The site on this bacterial head decoration protein poses a problem of mixed chemistry. Loops rich in acidic side chains and exposed backbone lie beside a helix bearing small hydrophobic and amide groups. A binder has to cover the scattered nonpolar surface while giving partners to the polar groups it takes away from water.

Target sequence: MINAINCIYTDATLRIATKGTVKAGTVLGEITAANVLAPYKSDAEDGSEIPSYILVNDVENTTDSSLDVQNVRVIACGQVDGDALVFAKSGDTVDVIKTTLKNNGILVMNVQKGIGD

Starting design, a helical minibinder of 71 residues: SNPAEALIRSIRESFAQAPPGDPEALIEVLRNHRKEYKALKKAGKLSDSDKSDILNAMNEVQKEAKRLRSQ

Predicted starting complex, target first:
Amino acid sequence: MINAINCIYTDATLRIATKGTVKAGTVLGEITAANVLAPYKSDAEDGSEIPSYILVNDVENTTDSSLDVQNVRVIACGQVDGDALVFAKSGDTVDVIKTTLKNNGILVMNVQKGIGD
Amino acid sequence: SNPAEALIRSIRESFAQAPPGDPEALIEVLRNHRKEYKALKKAGKLSDSDKSDILNAMNEVQKEAKRLRSQ
């Protein structure tokens, strides 16, 4: 569940590379050459290694190939619960990306185990 | 200077030298530095603070490229 307040939402195209569901709360980046969003992964090389949006609703690719899903609602600015964030790549953490999200207008709140952050 | 500081300096210098108003030049800056960033991560040379600082530098280039595309 996304716990978000004071949010500005926008619609974007989300590329889902394989069959499956990208869950609400997933951190997203932009594939810069294609001007579409994809799940943030720290090891990406296409621009989606730079986090910039949060997914609002579950989005499914039901096909056996890459699918660009149009009109996907995302958080562009706002305050989000860090515990509600979802990472597509195992081992990725909020601590590495929270300052970049803040510089994109998304303040991460209630980060687990942090004091003074 | 350490590898993270060198990469950040290279990103910022390349950003400053890119032709004004050219989003494709900025995308090329990102492409060139993304490979080095991944190599440094794989080599185990970056702390979490280093990764955050490099991401911030790349994010500034990406934001400008995005701004120019939307004009």

Nothing here has been assayed, and both the structures and the effects on binding are a model's predictions. Each variant is made from the current lead, the best design up to that point, and edited residues always belong to the binder.

The first variant makes two edits on helix 3, N56->A and K66->R. N56 hydrogen bonds to target N103, while K66 forms a salt bridge with target E30 and a hydrogen bond to target Y53. Per the model, the pair probably enhances recognition of the target, and both edits are carried forward. The backbone of A56 bonds to target T100, and R66 keeps the salt bridge, although the two old hydrogen bonds go and binder L55 leaves target I50. Arginine's broad charged head may suit this acidic edge, but neither edit can be credited alone.

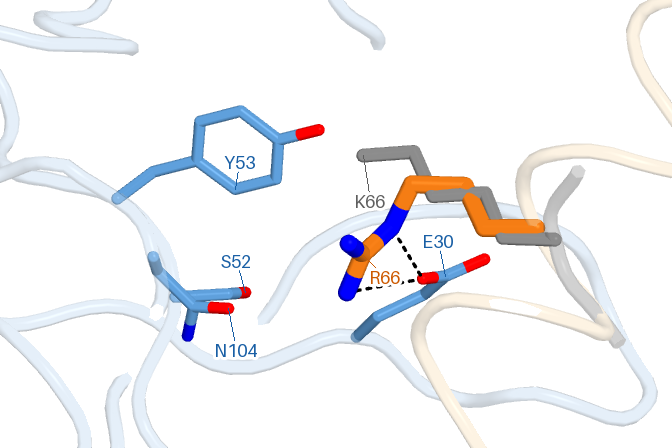
K66->R near target E30, Y53 and N104, with the old side chain gray, the new one orange and target residues blue. Throughout, dashed lines are the polar contacts of just the one model drawn; the text goes by what most predictions agree on, which may be fewer bonds.

S52->A and R69->Q fall toward opposite ends of helix 3. S52 rests against target V96, and R69 hydrogen bonds to the backbone of target T32. With these edits introduced, predicted affinity falls sharply, and neither is kept. A52 still meets V96, but Q69 only grazes T32, and binder Q62 also loses its packing there. A looser hold on that loop could be responsible, though the loss of the serine hydroxyl may share the blame.

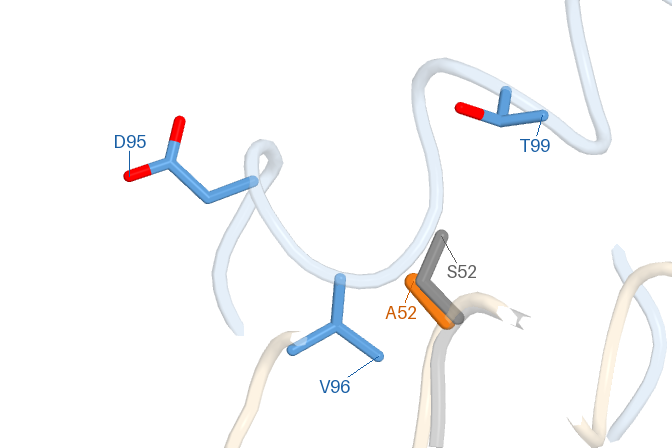
S52->A beside target D95, V96 and T99.

Q62->H changes a helix 3 residue that lies against target T32 and I50. Under this edit, the interface is expected to become stronger, and H62 joins the current lead. The histidine keeps both contacts, extends to target E30 and G47, and hydrogen bonds to T32 and the E30 backbone. Binder K51 and L55 gain packing, while binder M58 slips from I50 and binder R69 gives up its bond to T32. A flat, polar ring seems well suited to a spot that offers both packing surface and hydrogen bond partners.

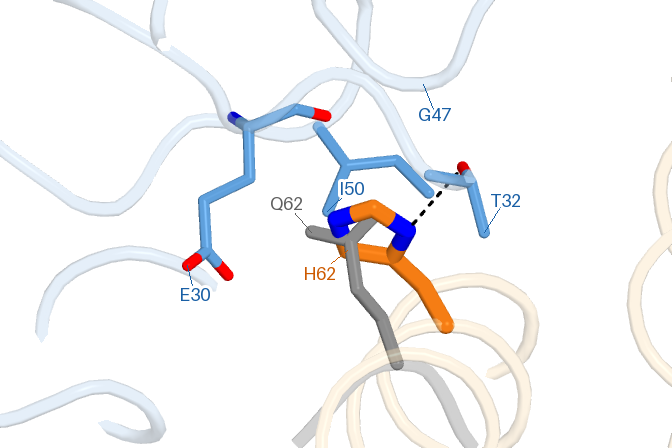
Q62->H among target E30, T32, G47 and I50.

On helix 2, R34->Y replaces an arginine that lies along target E45 and E49, bonding to the backbone of the first and forming a salt bridge with the second. With tyrosine in place, predicted binding is far weaker than for the current lead, which stands. The model cannot place this variant on the target with confidence, so its contacts are unknown. The acidic loop probably needs the positive charge and reach that arginine supplies.

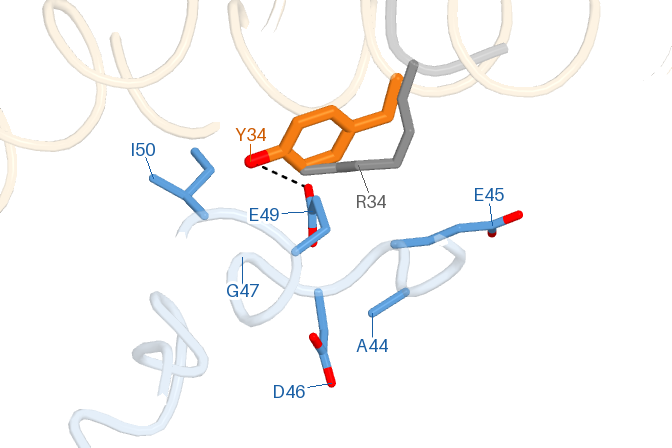
R34->Y at the target loop containing E45, D46 and E49.

K41->Y, further along helix 2, alters a lysine that hydrogen bonds to the backbone of target S42. According to the model, it probably impairs recognition severely, and it is dropped. Y41 bonds to target S42 and K89 and lies against S42 and target D43. Elsewhere, however, binder H62 loses its hold on target E30, and binder R66 its bond to the backbone of target T32. The ring may win local contacts by shifting the binder, and it also removes a positive charge near an acidic loop.

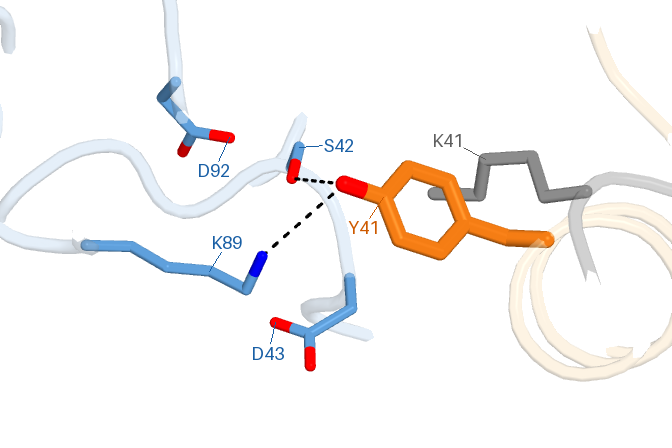
K41->Y with target S42, D43, K89 and D92.

The next variant combines L30->I on helix 2 with R66->A. L30 only brushes target T32 and I50. In the current lead, R66 lies against target E30 and T32, pairs with the E30 charge and bonds to the backbone of target T32 and A34. With both edits introduced, computed affinity drops steeply, and the pair is discarded. A66 scarcely reaches the target, I30 merely skims target E49, and binder R34 stops packing against E49. Losing the arginine's network is a plausible cause, but the branched isoleucine may also contribute.

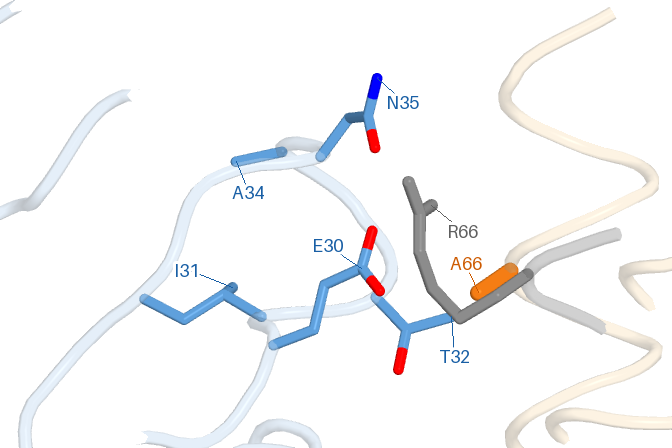
R66->A facing target E30, T32, A34 and N35.

I27->E places an acid early in helix 2, where isoleucine contacts target T32. Under this edit, the modelled interface becomes stronger, and E27 is carried forward. The glutamate lies against both T32 and target A33, binder L30 settles onto T32, and binder R66 gains a hydrogen bond to target N35. E27 makes no salt bridge with the target, so the benefit may come from a closer fit along this loop, with the carboxylate free to stay hydrated.

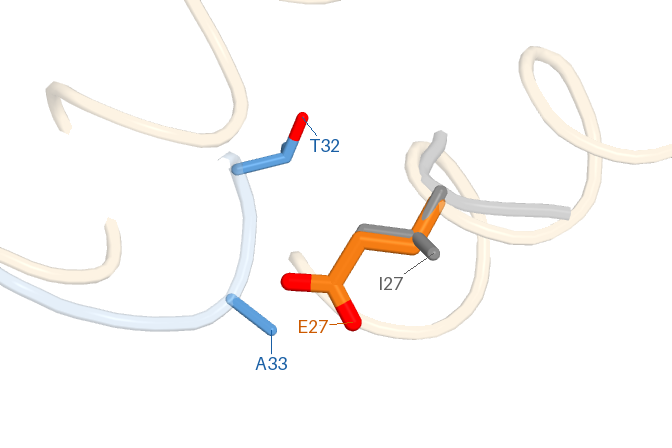
I27->E next to target T32 and A33.

A39->E adds an acid at a helix 2 position that has no lasting contact with the target. With it in place, predicted binding is about the same as for the current lead, which keeps its alanine. E39 finds no steady partner either, and binder K38 loses a bond to the backbone of target D43 at no evident cost. The side chain probably faces solvent.

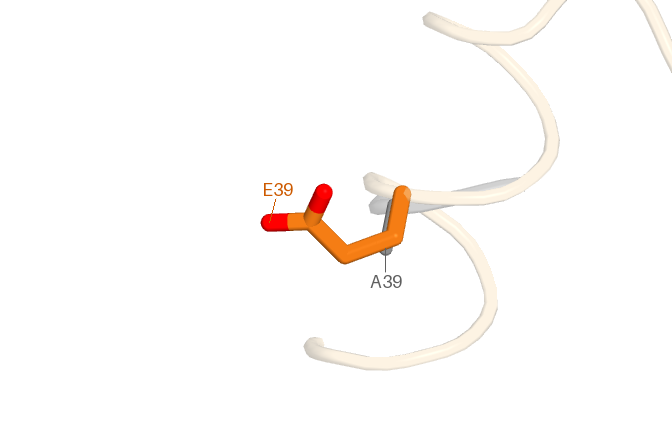
A39->E, with no target residue near enough to be drawn.

L30->Q and K41->L both alter helix 2, where L30 now touches target T32 and K41 bonds to the backbone of target S42. Per the model, the pair probably does great harm to recognition, and neither edit is retained. Both new side chains make only glancing contact, binder H62 loses its bond to T32, and binder E27 leaves target A33. A leucine side chain cannot donate lysine's hydrogen bond, and glutamine makes a nonpolar position polar, so either change could explain the loss.

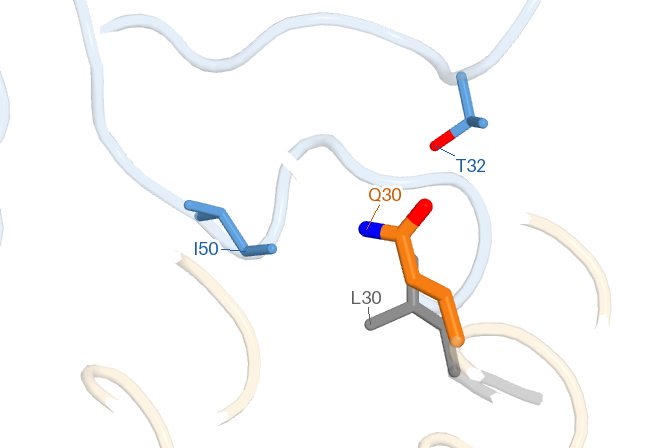
L30->Q near target T32 and I50.

A56->G comes together with R66->K. A56 sits at the fringe of target T100 and N103, while R66 holds the salt bridge to target E30 and hydrogen bonds to target T32, A34 and N35. With these edits introduced, predicted affinity falls, and the current lead stands. G56 remains marginal. K66 bonds to the backbone of target I31, T32 and A34 but lacks the salt bridge and the N35 bond. Those losses may matter, as may glycine's tendency to loosen a helix.

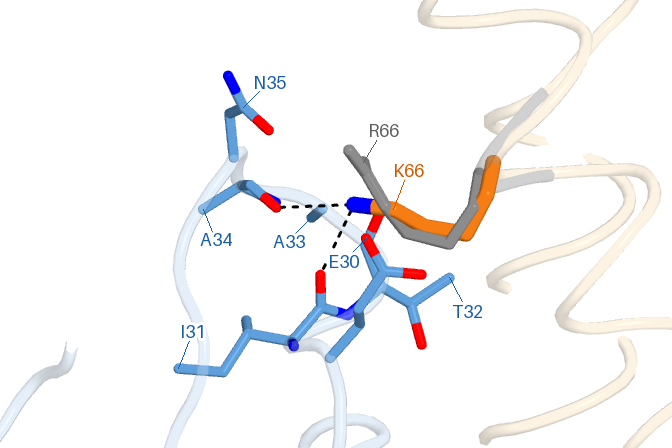
R66->K along the target stretch from E30 to N35.

L30->T, made alone, shortens the side chain that rests on target T32. Under this edit, the interface is predicted to become much weaker, so leucine stays. T30 has no stable contact, and the losses spread: binder E27 parts from target A33, binder R34 from the backbone of target E45, and binder H62 stops packing against target E30. Since the isoleucine and glutamine variants also fare badly, albeit with second edits, leucine's shape may help position its neighbours beyond what its own modest contact suggests.

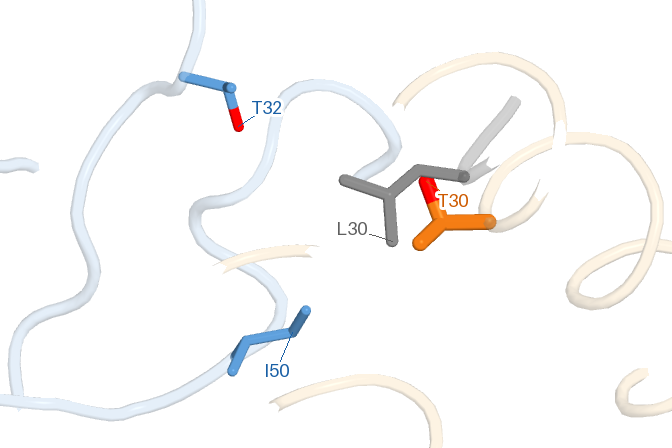
L30->T with target T32 and I50.

D48->N removes a charge near the start of helix 3, where the aspartate touches target V96 and sits close to the like charge of target D95. With asparagine in place, modelled binding roughly matches that of the current lead, and the edit is not adopted. N48 keeps the V96 contact, while binder R66 loses its bond to target N35. Any repulsion from D95 may be mild, or its relief offset by that loss.

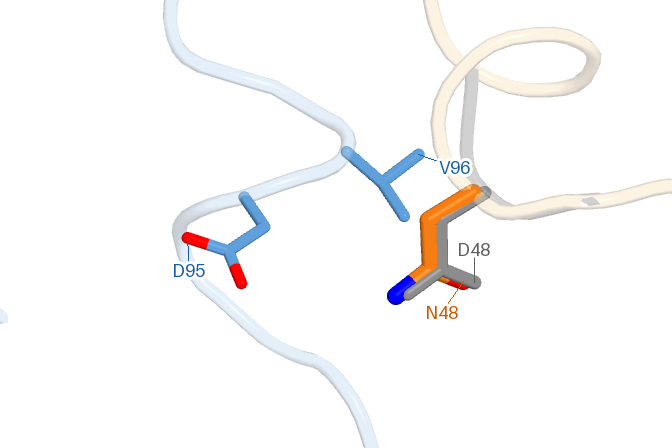
D48->N beside target D95 and V96.

H62->K replaces the ring that nestles among target E30, T32, G47 and I50 and hydrogen bonds to the first two. The model indicates that this probably impairs recognition greatly, and histidine is kept. K62 bonds to the backbone of E30 and G47 and still meets I50, but it no longer engages T32. Binder E27, L30 and R66 each lose a contact with the same loop. With glutamine also inferior here, ring shape and the bond to T32 appear to count for more than positive charge.

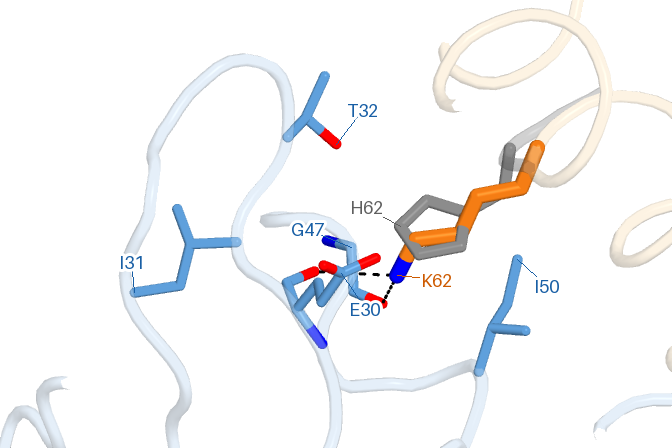
H62->K among target E30, T32, G47 and I50.

R66->H exchanges the arginine that pairs with target E30 and bonds along the adjoining loop. With histidine introduced, computed affinity holds about steady, and the current lead keeps R66. H66 lies against E30 and bonds to the backbone of target I31 and T32. Binder H62 gains a bond to E30 and binder L55 reaches target P51, while binder E27 and L30 lose their packing. The salt bridge thus seems replaceable when other polar contacts compensate.

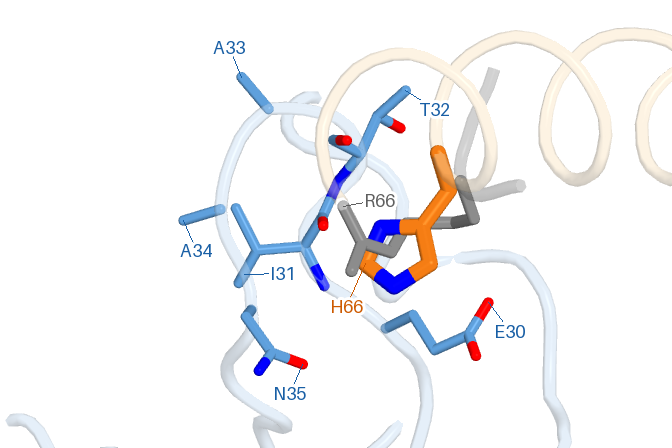
R66->H facing target E30, I31, T32 and N35.

S52->R and N59->Y put larger side chains on helix 3. S52 touches target V96, while N59 lies against target I50 and T100 and hydrogen bonds to target N104. Under these edits, the interface is expected to become far weaker, and both are set aside. R52 reaches target T99 and the backbone of target D95, and Y59 adds packing and backbone bonds at target N103 and N104. The new contacts do not explain the result. Binder L30, K38 and K51 all lose contacts, so the added bulk may unseat the binder.

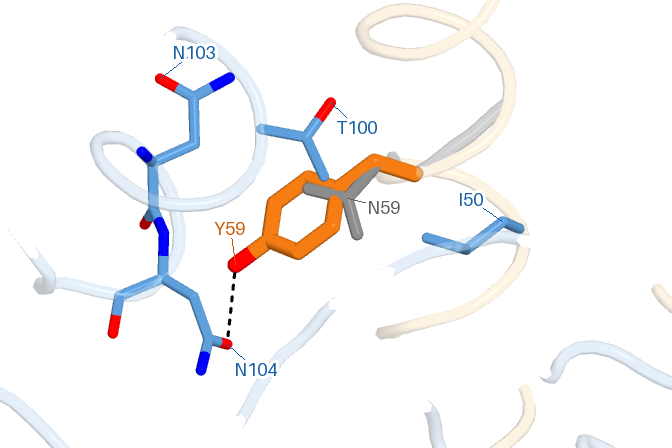
N59->Y with target I50, T100, N103 and N104.

E27->Y is paired with K63->E on helix 3. E27 contacts target T32 and A33, whereas K63 only skirts target N103 and N104. With both in place, predicted binding is much weaker than for the current lead, which is unchanged. Y27 touches T32 alone, E63 stays peripheral, and binder R34 and K38 lose their backbone bonds to the acidic loop. The ring may fit poorly, or the charge reversal may be unwelcome near an acidic target; this variant cannot separate the two.

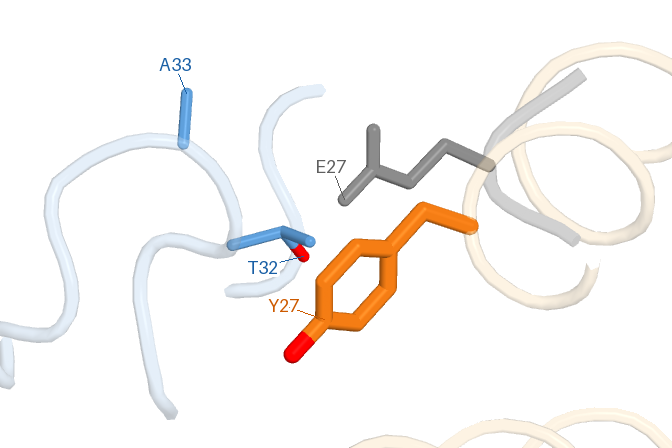
E27->Y next to target T32 and A33.

M58->A trims a helix 3 methionine that now only brushes target E49 and I50. Per the model, the edit probably leaves recognition intact, and it is not carried forward. A58 still grazes I50. Binder S52 gains a bond to the backbone of target V96, while binder L30, R34 and K38 each shed a contact. The methionine apparently adds little to this interface.

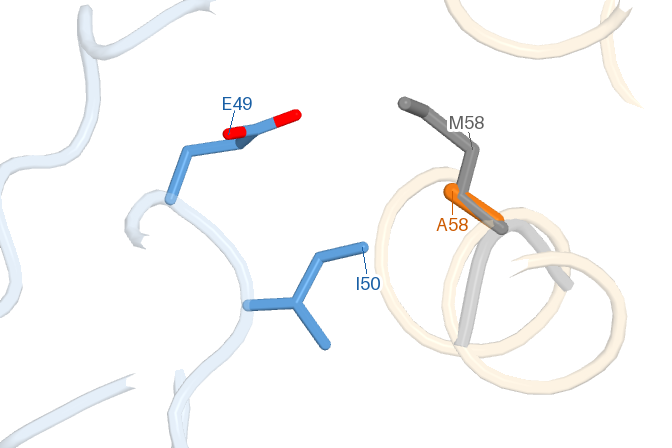
M58->A near target E49 and I50.

The best design overall carries I27->E, N56->A, Q62->H and K66->R. It is predicted to bind far better than the starting design, and its interface is modelled with confidence.

Final sequence: SNPAEALIRSIRESFAQAPPGDPEALEEVLRNHRKEYKALKKAGKLSDSDKSDILAAMNEVHKEARRLRSQ

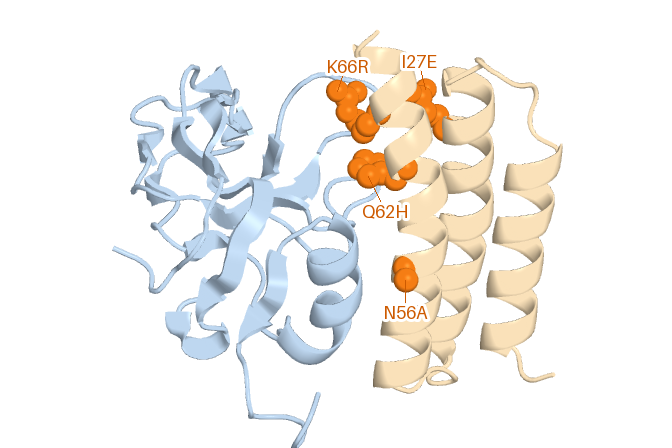
The final complex, with the target pale blue, the binder pale orange and side chains that differ from the start as orange spheres.

The predictions favor a binder that grips the target stretch from E30 to N35 with two helices. They prefer histidine at binder position 62, leucine at 30, glutamate over isoleucine at 27, and at 66 a side chain that bonds to the target backbone, with arginine and histidine about equal. The target's acidic loop from S42 to E49 is best met by long, positive hydrogen bond donors: binder R34, K41 and, judging from contacts alone, K38. Binder L55 and N59 cover target I50 and T100, with compact S52 against target V96.

Binder positions 39, 48 and 58 tolerate the edits tried. The predictions argue against tyrosine at 34 or 41, lysine at 62, threonine at 30, and enlarging 52 and 59 together. Extra contacts at one position are a poor trade when they loosen the binder's hold around target E30 and T32.